# Recognition of an Otagovirus tail assembly chaperone by a minibinder

The target is a tail assembly chaperone from an unclassified Otagovirus, or possibly one domain of it.

Target sequence: MIQQKEVTIKDTSYTITHFNGMVGLKLGKQLVKVLGPSFAAASQGNVVEALETLFENLDDNSEALIIALVSGATKGNMAINFNTEFAGEYDKLFLLVKEIVEFNYGSVFSDARFRRPVNGPQPSNAEPQVEAHRHPRLRKVEDGYSQDWEIFRIVTSELRGLPTYIELQTTCNVEDIYNILELLDAKYEMDDVARIQNQQANNNS

Starting binder: LREFLRRARRLAREIVEENEDEFNFDNIFDADELERQYEDFNDAVDDFEDDDDDDDEKEILKWFFKLIFRGALRELRLARRRR

Here is the predicted structure of the unmutated complex.
Amino acid sequence: MIQQKEVTIKDTSYTITHFNGMVGLKLGKQLVKVLGPSFAAASQGNVVEALETLFENLDDNSEALIIALVSGATKGNMAINFNTEFAGEYDKLFLLVKEIVEFNYGSVFSDARFRRPVNGPQPSNAEPQVEAHRHPRLRKVEDGYSQDWEIFRIVTSELRGLPTYIELQTTCNVEDIYNILELLDAKYEMDDVARIQNQQANNNS
Amino acid sequence: LREFLRRARRLAREIVEENEDEFNFDNIFDADELERQYEDFNDAVDDFEDDDDDDDEKEILKWFFKLIFRGALRELRLARRRR
């Protein structure tokens, strides 16, 4: 659920509030776009390339993302005026961005669904590989809608007790989204194993 | 904004250059090796002696590398599951 945290950076106190799940998801995908190439370099043991790649990505066109991340913080009850708050104090800016990113995403950085997001509906991992022609309407659905696949999975699921579309925009944070996706994946894997076991029992009879 | 990032980037290059022997660029085969490199980098940042006023750059560099480490660790774990 959405929470708040107070942090002090260079003698200035800020209040950090979780992004709602919808905003947090969209900003998280932009963050992964910045970090992704560095993950690949580091996984191959190239620390220098990973750091250089990160700095190159931050050097170009990252200002809008930084401004959007800072919108997750206030000074008391007042919105932060970005241009006056951080002029000549960019170390303060990046320390605050660090706290915002860790507060919102620290628990989900290792989640594969976060690091490699997909757009549109995806078939179940347990579904048989179908080599036949896909119906043209499926590709149009996958390509033609602006909603994130993560949201689609949650709001269209038959499981009970999941958040509504409105709750994903109001009471849920991004951590809630990825926790729910983990539960959905686990449930579908368990159902798939049961289906396979039932088919094997029938075949042996 | 760009000026701070350029200072942090130069600091990172200096730290890596002073510690070339500790940073292995061969393929990482498992999570233990990656964790060792993460710890070695953080120690190198903490031990780096320089001019005044770079403590914030050091904190940001350690944070950047922490982000990179967490991402890379997950990539290694995913590769092991697919085998």
């Amino acid at each position: 659920m959405i929470q708040q945290k107070e942090v002090t950076i260079k003698d200035t106190s800020y209040t950090i509030t979780h992004f709602n799940g919808m905003v947090g998801l969209k900003l998280g995908k932009q963050l992964v776009k910045v970090l992704g190439p560095s993950f690949a370099a580091a996984s191959q043991g190239n620390v220098v390339e990973a750091l250089e790649t990160l700095f190159e990505n931050l050097d170009d066109n990252s200002e809008a993302l930084i401004i959007a991340l800072v919108s997750g913080a206030t000074k008391g009850n007042m919105a932060i005026n970005f241009n006056t708050e951080f002029a000549g104090e960019y170390d303060k800016l990046f320390l605050l961005v660090k706290e915002i990113v860790e507060f919102n995403y620290g628990s989900v950085f290792s989640d594969a669904r976060f690091r490699r997001p997909v757009n549109g509906p995806q078939p179940s991992n347990a579904e048989p590989q179908v080599e036949a022609h896909r119906h043209p309407r499926l590709r149009k659905v996958e390509d033609g809608y602006s909603q994130d696949w993560e949201i689609f999975r949650i709001v269209t699921s038959e499981l009970r007790g999941l958040p509504t579309y409105i709750e994903l925009q109001t009471t849920c944070n991004v951590e809630d989204i990825y926790n729910i996706l983990e539960l959905l994946d686990a449930k579908y894997e368990m159902d798939d194993v049961a289906r396979i076991q039932n088919q094997q029992a029938n075949n042996n009879s | 904004l760009r000026e701070f990032l350029r200072r942090a980037r130069r600091l990172a290059r200096e730290i890596v250059e002073e510690n070339e022997d500790e940073f292995n660029f061969d393929n990482i085969f498992d999570a233990d090796e990656l964790e060792r490199q993460y710890e070695d980098f953080n120690d190198a940042v903490d031990d780096f002696e320089d001019d005044d006023d770079d403590d914030d750059e050091k904190e940001i560099l350690k944070w950047f590398f922490k982000l990179i480490f967490r991402g890379a660790l997950r990539e290694l774990r995913l590769a092991r599951r697919r085998r």

All structures and outcomes described here are computed predictions, and none has been checked by experiment.

Candidate 1. According to the prediction, p.Arg70Gln makes the binder better at holding the target. In the binder's third helix, Arg70 pairs with target Glu102 and rests against target Phe109. Glutamine keeps the Phe109 contact, binder Lys66 takes over the salt bridge, and binder Arg77 gains one with target Asp111. Binder Arg74 also leaves the like-charged target Arg115, although binder Glu75 loses its pairing with that residue. The benefit may come from this rearrangement of charges. The candidate becomes the template.

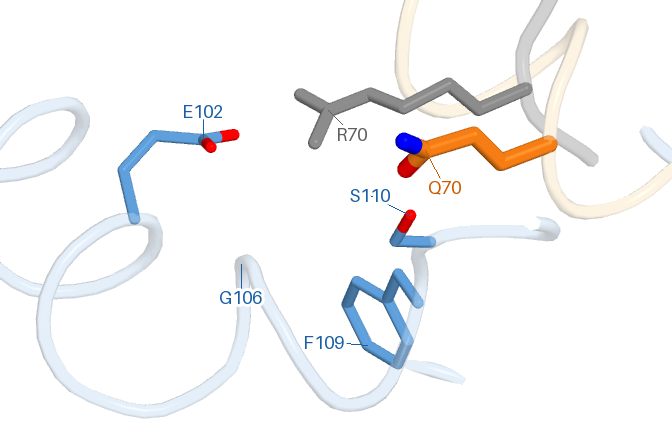
The p.Arg70Gln edit near target Glu102, Phe109 and Ser110, with the old side chain gray, the new one orange and target residues blue. Here and below, any dashes link polar atoms that lie close in one sampled model; only those that persist from model to model count as bonds in the text.

Candidate 2. The combination p.Leu67Tyr + p.Ile68Leu + p.Arg77Gln + p.Arg81Lys greatly weakens predicted binding. In the template's third helix, Leu67 lies against target Leu35 and Phe109, Ile68 against target Ser38, Ala50, Leu51 and Leu54, and Arg77 pairs with target Asp111; Arg81 has no lasting partner. The variant cannot be placed reliably on the target. Reshaping two adjacent hydrophobic contacts is a plausible cause, but no edit is isolated. The template stays.

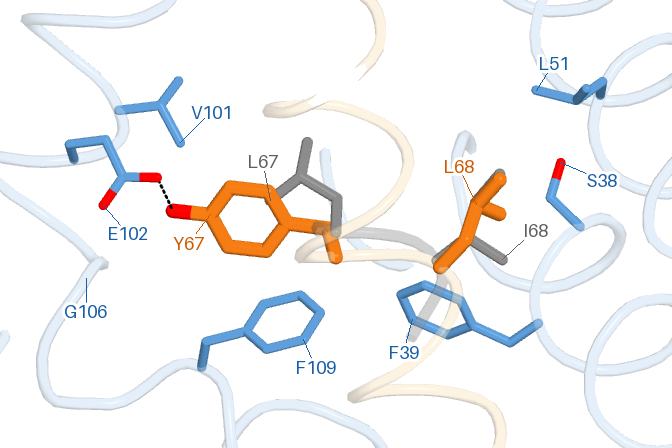
The p.Leu67Tyr and p.Ile68Leu edits near target Ser38, Phe39, Leu51, Val101 and Phe109.

Candidate 3. According to the structural model, p.Phe29Tyr leaves binding essentially unaffected. Neither ring at this binder loop position touches the target consistently, so the added hydroxyl has no evident partner there. The salt bridge from binder Arg77 to target Asp111 disappears at little apparent cost. The edit is not kept.

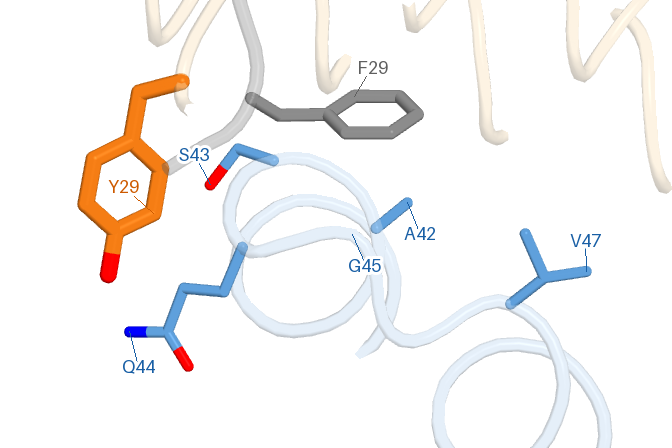
The p.Phe29Tyr edit with target Ala42, Ser43, Gln44, Gly45 and Val47.

Candidate 4. For the p.Gln70His variant, the predicted affinity declines. Binder Gln70 leans on target Phe109, whereas histidine makes no stable contact with the target. Its rigid ring may be unable to follow the path of the flexible glutamine. The template keeps Gln70.

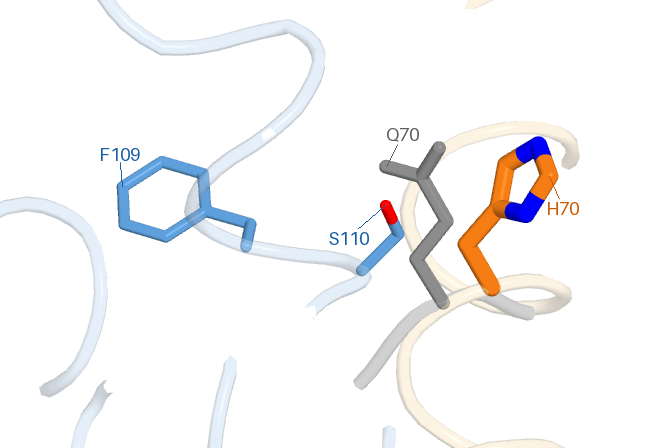
The p.Gln70His edit near target Phe109 and Ser110.

Candidate 5. The short version for p.Leu5Gly + p.Leu34Phe + p.Phe64Asp + p.Arg81Tyr: likely much worse binding. In the template, Leu5 of the first helix meets target Leu58 and Phe94, and Phe64 of the third covers target Leu54, Phe55 and Leu58. Binder Leu34 only grazes target Ala42, and Arg81 is unengaged. No dependable bound structure emerges for the variant. Glycine removes a side chain from the hydrophobic patch and aspartate would bury a charge in it, so these are the likeliest causes, though neither is tested alone. The template is unchanged.

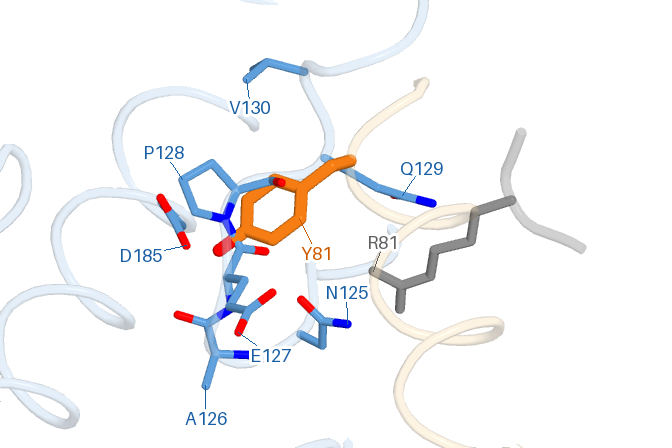
The p.Arg81Tyr edit, with the variant laid onto the template's pose, near target Asn125, Glu127, Pro128 and Asp185.

Candidate 6. On the model's reading, p.Leu1Met is a gain for binding. Leucine at the binder's N terminus touches target Glu63, Ile66, Tyr90 and Phe94. Methionine retains these and also reaches target Leu93, while binder Arg2 forms a salt bridge with target Asp59. The longer, unbranched side chain probably settles further into this largely hydrophobic site. The candidate is the new template.

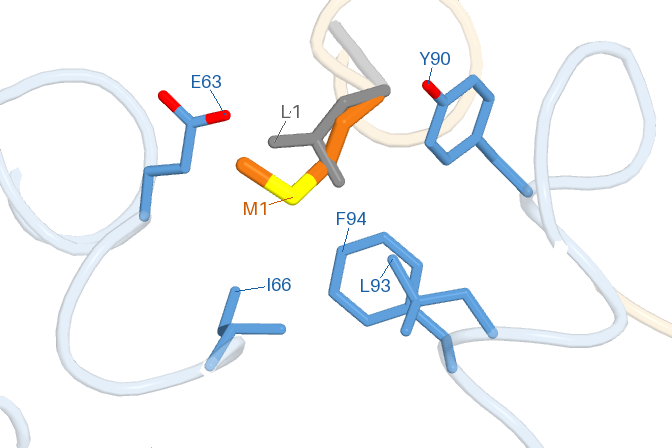
The p.Leu1Met edit among target Glu63, Ile66, Tyr90, Leu93 and Phe94.

Candidate 7. According to the prediction, p.Glu59Leu + p.Ile60Trp + p.Gly71Ile + p.Arg77Trp makes the binder worse at holding the target. All four lie in the third helix. Leu59 keeps target Leu95 but cannot form the glutamate's salt bridge with target Lys98, and Trp60 keeps target Phe94 while losing Leu95 and Lys98. Ile71 reaches target Val32, Leu35 and Phe109, where glycine only brushed Phe39. Trp77 keeps target Phe114 and adds a hydrogen bond to the backbone of target Arg113. The binder shifts, however, and its Phe41 and Leu61 leave target Leu51 and Phe55. The added bulk seems to displace existing packing, and the template stays.

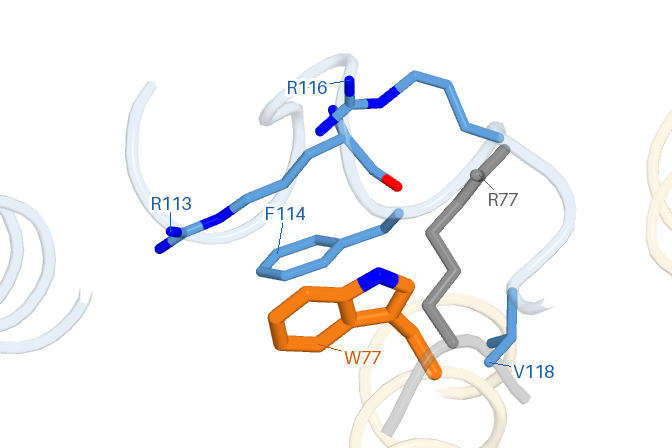
The p.Arg77Trp edit, with the template laid onto the new pose, near target Arg113, Phe114, Arg116 and Val118.

Candidate 8. The edit p.Ile28Val leaves predicted binding about the same. Isoleucine in this binder loop rests on target Gly45, and the smaller valine only skims target Ser43, Gln44 and Gly45. The missing carbon apparently contributes little. Ile28 remains in the template.

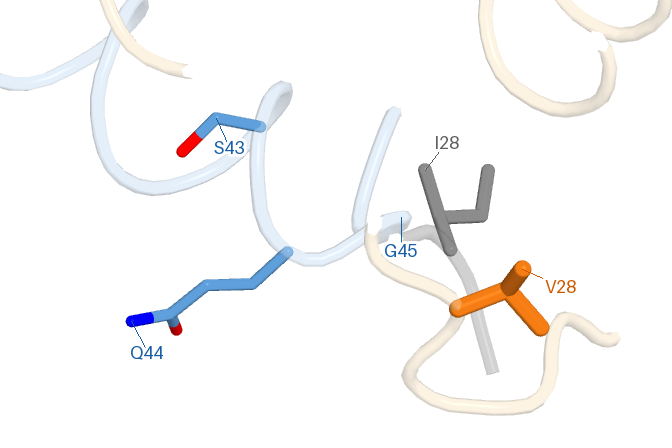
The p.Ile28Val edit beside target Ser43, Gln44 and Gly45.

Candidate 9. According to the structural model, p.Glu22Arg + p.Phe23Leu + p.Asn24Arg + p.Glu39Asp increases binding. These binder positions lie at the end of the first helix, in the following loop and in the second helix. None has a firm target contact before or after, although Leu23 now grazes target Gly45 and Val47. Elsewhere, binder Gln37 gains a hydrogen bond to the backbone of target Ala42, and binder Phe41 and Phe65 gain packing on target Val47 and Leu51, respectively. Binder Ala72 leaves target Ala42 and Ser43, and binder Leu76 leaves Ser43. The benefit appears indirect and cannot be assigned to one edit. All four enter the template.

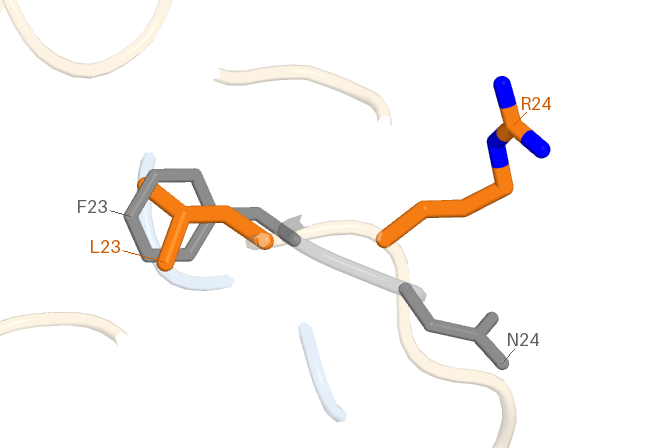
The p.Phe23Leu and p.Asn24Arg edits, with no target residue close enough to be drawn.

Candidate 10. For the p.Ala12Leu variant, the computed affinity falls. Alanine in the binder's first helix only just reaches target Leu51 and Phe55; leucine presses on both and on target Glu52. Yet the Gln37 hydrogen bond is lost, and binder Phe25 and Phe41 leave target Gly45 and Val47. The larger side chain may act as a wedge, adding local contact at the expense of the fit nearby. Ala12 is retained.

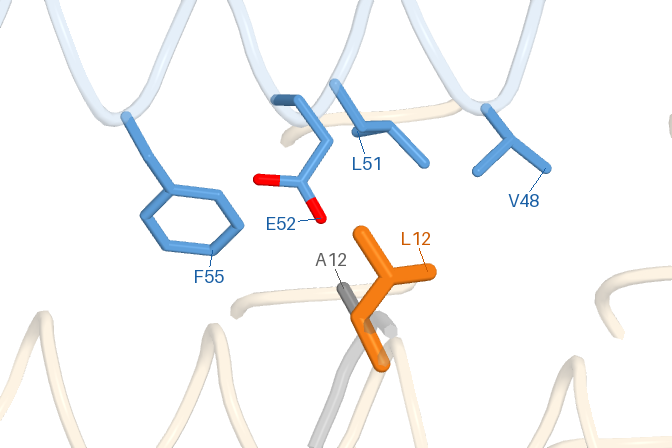
The p.Ala12Leu edit near target Val48, Leu51, Glu52 and Phe55.

Candidate 11. The short version for p.Glu75Arg: likely worse binding. Glutamate in the binder's third helix lies against target Phe39, and arginine touches both Phe39 and Ala40. Binder Ala72 and Leu76 regain their earlier contacts around target Ser43, while the Gln37 hydrogen bond disappears. The contacts show no direct penalty for reversing the charge, so the cost may lie in this reseating. The template keeps Glu75.

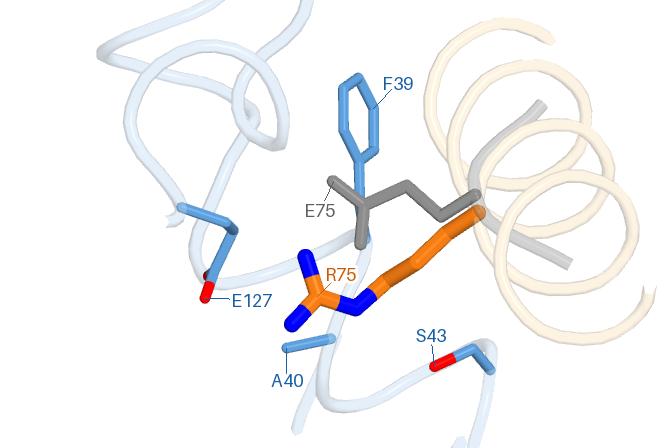
The p.Glu75Arg edit near target Phe39, Ala40, Ser43 and Glu127.

Candidate 12. As modelled, p.Ala72Leu is a large loss for binding. Alanine in the binder's third helix sits against target Phe39, whereas leucine lies on target Ala42 and Ser43. Binder Gln37 loses both its hydrogen bond to Ala42 and its contact with target Val47, and binder Phe41 also leaves Val47. The template's arrangement probably has room for only a small side chain here. Ala72 stays.

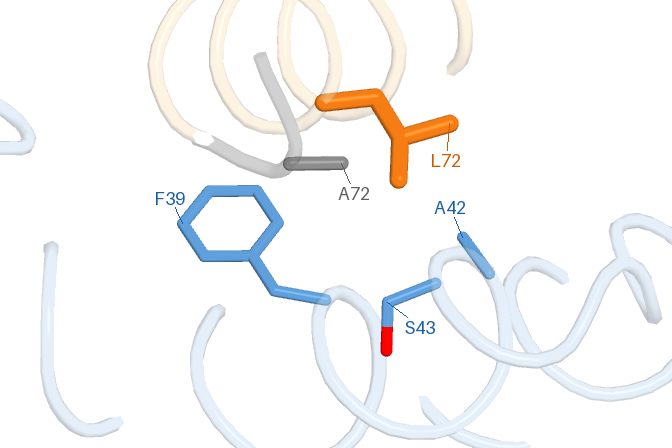
The p.Ala72Leu edit beside target Phe39, Ala42 and Ser43.

Candidate 13. According to the prediction, p.Arg2Ser makes the binder neither clearly better nor worse at holding the target. At the start of the first helix, Arg2 by now only brushes target Asp59. Serine touches target Tyr90 instead, and binder Met1 loses target Glu63, Ile66 and Tyr90. This end of the binder seems able to trade contacts at little cost. The edit is not carried forward.

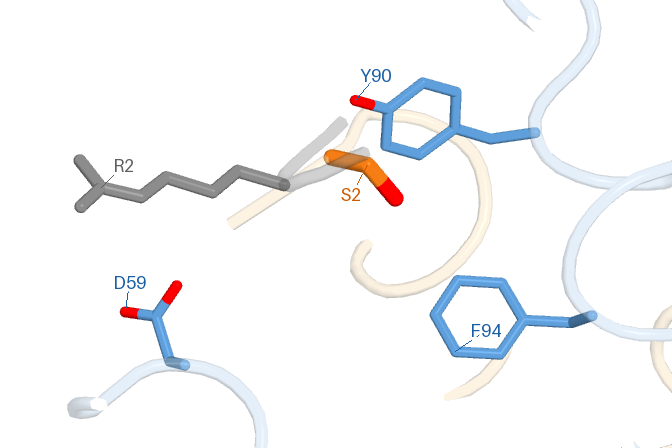
The p.Arg2Ser edit near target Asp59, Tyr90 and Phe94.

Candidate 14. The combination p.Val16Glu + p.Gln37His + p.Phe64Gln + p.Arg77Ala sharply weakens predicted binding. In the template, Val16 meets target Val48, Gln37 engages target Ala42 and Val47, Phe64 covers target Leu54, Phe55 and Leu58, and Arg77 pairs with target Asp111. The variant's position on the target is too uncertain to interpret. As in candidate 5, a polar replacement for Phe64 is a likely contributor, but the other edits also disturb existing contacts. The template stands.

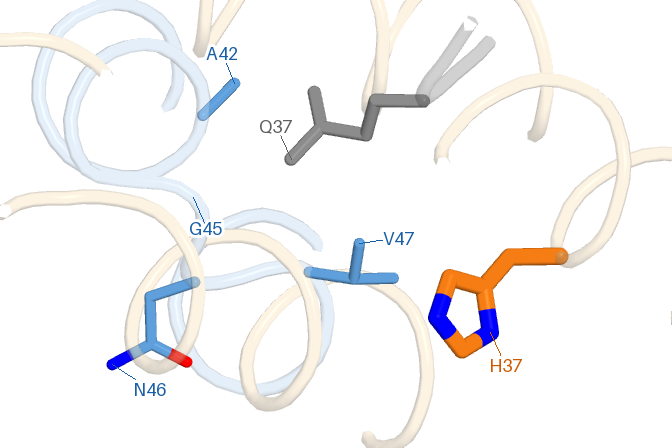
The p.Gln37His edit, with the variant laid onto the template's pose, near target Ala42, Gly45, Asn46 and Val47.

Candidate 15. According to the structural model, p.Val16Ala + p.Glu20Pro + p.Trp63Phe + p.Gln70Leu greatly decreases binding. Binder Ala16 and Leu70 still touch target Val48 and Phe109, respectively. Position 20 has no target partner either way, but proline may distort the binder's first helix. Binder Trp63 spans target Val97, Lys98, Val101 and Glu102 and donates a hydrogen bond to Glu102; phenylalanine, smaller and without a ring NH, keeps only Lys98 and Val101. The Gln37 hydrogen bond also goes. These effects cannot be separated, and the template is unchanged.

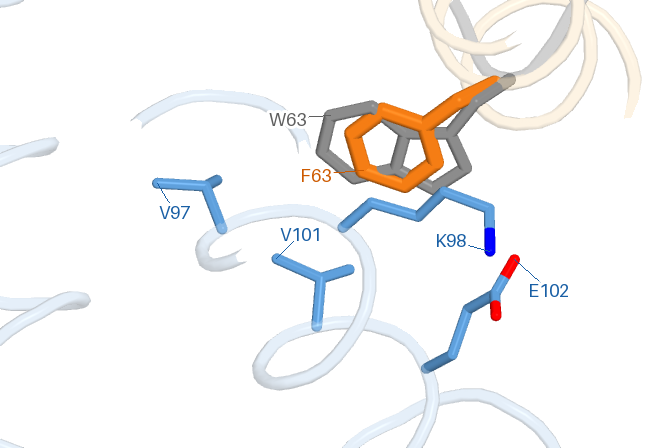
The p.Trp63Phe edit against target Val97, Lys98, Val101 and Glu102.

Candidate 16. For the p.Gln37Glu variant, the predicted affinity declines. Glutamine in the binder's second helix hydrogen-bonds to the backbone of target Ala42 and touches target Val47. Glutamate keeps neither contact, and binder Phe25 and Phe41 leave target Gly45 and Val47. The two side chains are similar in shape, but only the amide can ordinarily donate a hydrogen bond to a backbone carbonyl, which may explain the difference. Gln37 is retained.

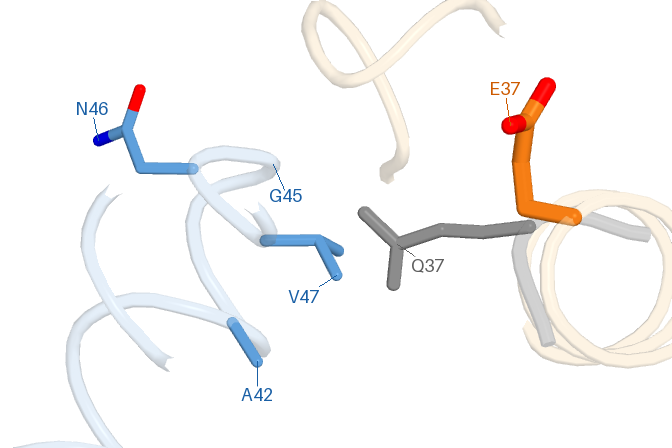
The p.Gln37Glu edit near target Ala42, Gly45, Asn46 and Val47.

Candidate 17. The short version for p.Ala8Gly + p.Leu34Met + p.Glu59Tyr + p.Leu67Phe: likely far worse binding. Binder Gly8 loosens the alanine's contact with target Phe55, and Met34 loses a faint touch on target Ala42. Tyr59 still lies on target Leu95 and Lys98 but exchanges the salt bridge to Lys98 for a hydrogen bond. Phe67 adds target Leu31 and Val101 to Leu35 and Phe109, while binder Trp63 stops packing on target Glu102 and the Gln37 hydrogen bond is lost. The wider contact at 67 evidently does not rescue the set, though each edit's share is unknown. The template stays.

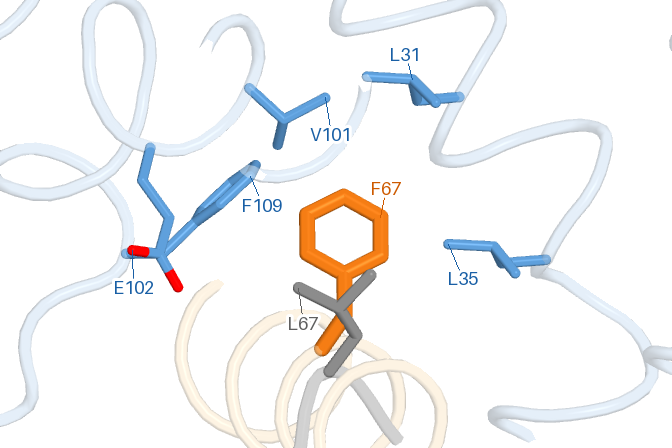
The p.Leu67Phe edit among target Leu31, Leu35, Val101, Glu102 and Phe109.

Candidate 18. On the model's reading, p.Gln70Asn is a loss for binding. Asparagine keeps the glutamine's contact with target Phe109 and adds target Ser110, but binder Gln37 lets go of target Ala42 and Val47, and binder Phe41 leaves Val47. Arginine also touches Phe109, so that contact alone cannot explain the preference for glutamine. The shorter amide may seat the third helix differently. The template keeps Gln70.

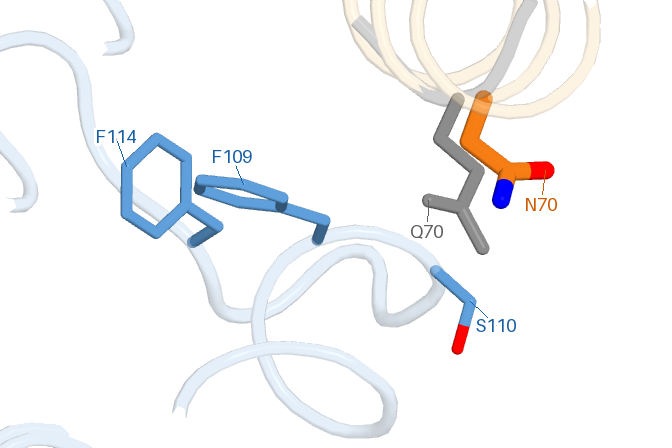
The p.Gln70Asn edit near target Phe109, Ser110 and Phe114.

The best design overall is candidate 9, which carries p.Leu1Met + p.Glu22Arg + p.Phe23Leu + p.Asn24Arg + p.Glu39Asp + p.Arg70Gln. It is predicted to bind far better than the starting binder, and its interface is modelled with confidence.

Final binder: MREFLRRARRLAREIVEENEDRLRFDNIFDADELERQYDDFNDAVDDFEDDDDDDDEKEILKWFFKLIFQGALRELRLARRRR

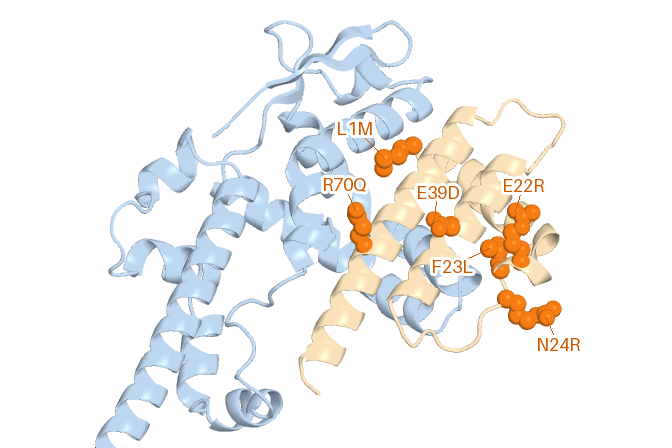
The whole final complex, with the target pale blue, the binder pale orange and side chains that differ from the start shown as orange spheres.

The predictions favor a binder that covers the target's hydrophobic helical surface with closely fitted side chains. Binder Met1, Phe4, Leu5 and Ile60 gather around target Phe94; Leu61 and Phe64 cover target Phe55; Val16, Phe41 and Phe65 cover the patch of target Val47, Val48 and Leu51; and Leu67 and Ile68 extend the packing to target Leu35, Phe109 and Leu54. Support for most of these comes from the modelled structure or from combined edits. Single edits give firmer preferences: methionine over leucine at binder position 1, small side chains at 12 and 72, a hydrogen-bonding glutamine at 37, glutamate over arginine at 75, and glutamine over arginine, histidine or asparagine at 70.

Around this core, the favored design pairs binder Arg9 and Arg13 with target Glu52, Asp56 with target Lys10, Glu59 with target Lys98, and Lys66 and the ring NH of Trp63 with target Glu102. Binder positions 2, 28 and 29 tolerate the replacements tried. The predictions argue against polar residues at 64, glycine or proline in the first helix, and extra bulk that gains a local contact while loosening the hold on target Ala42 and Val47.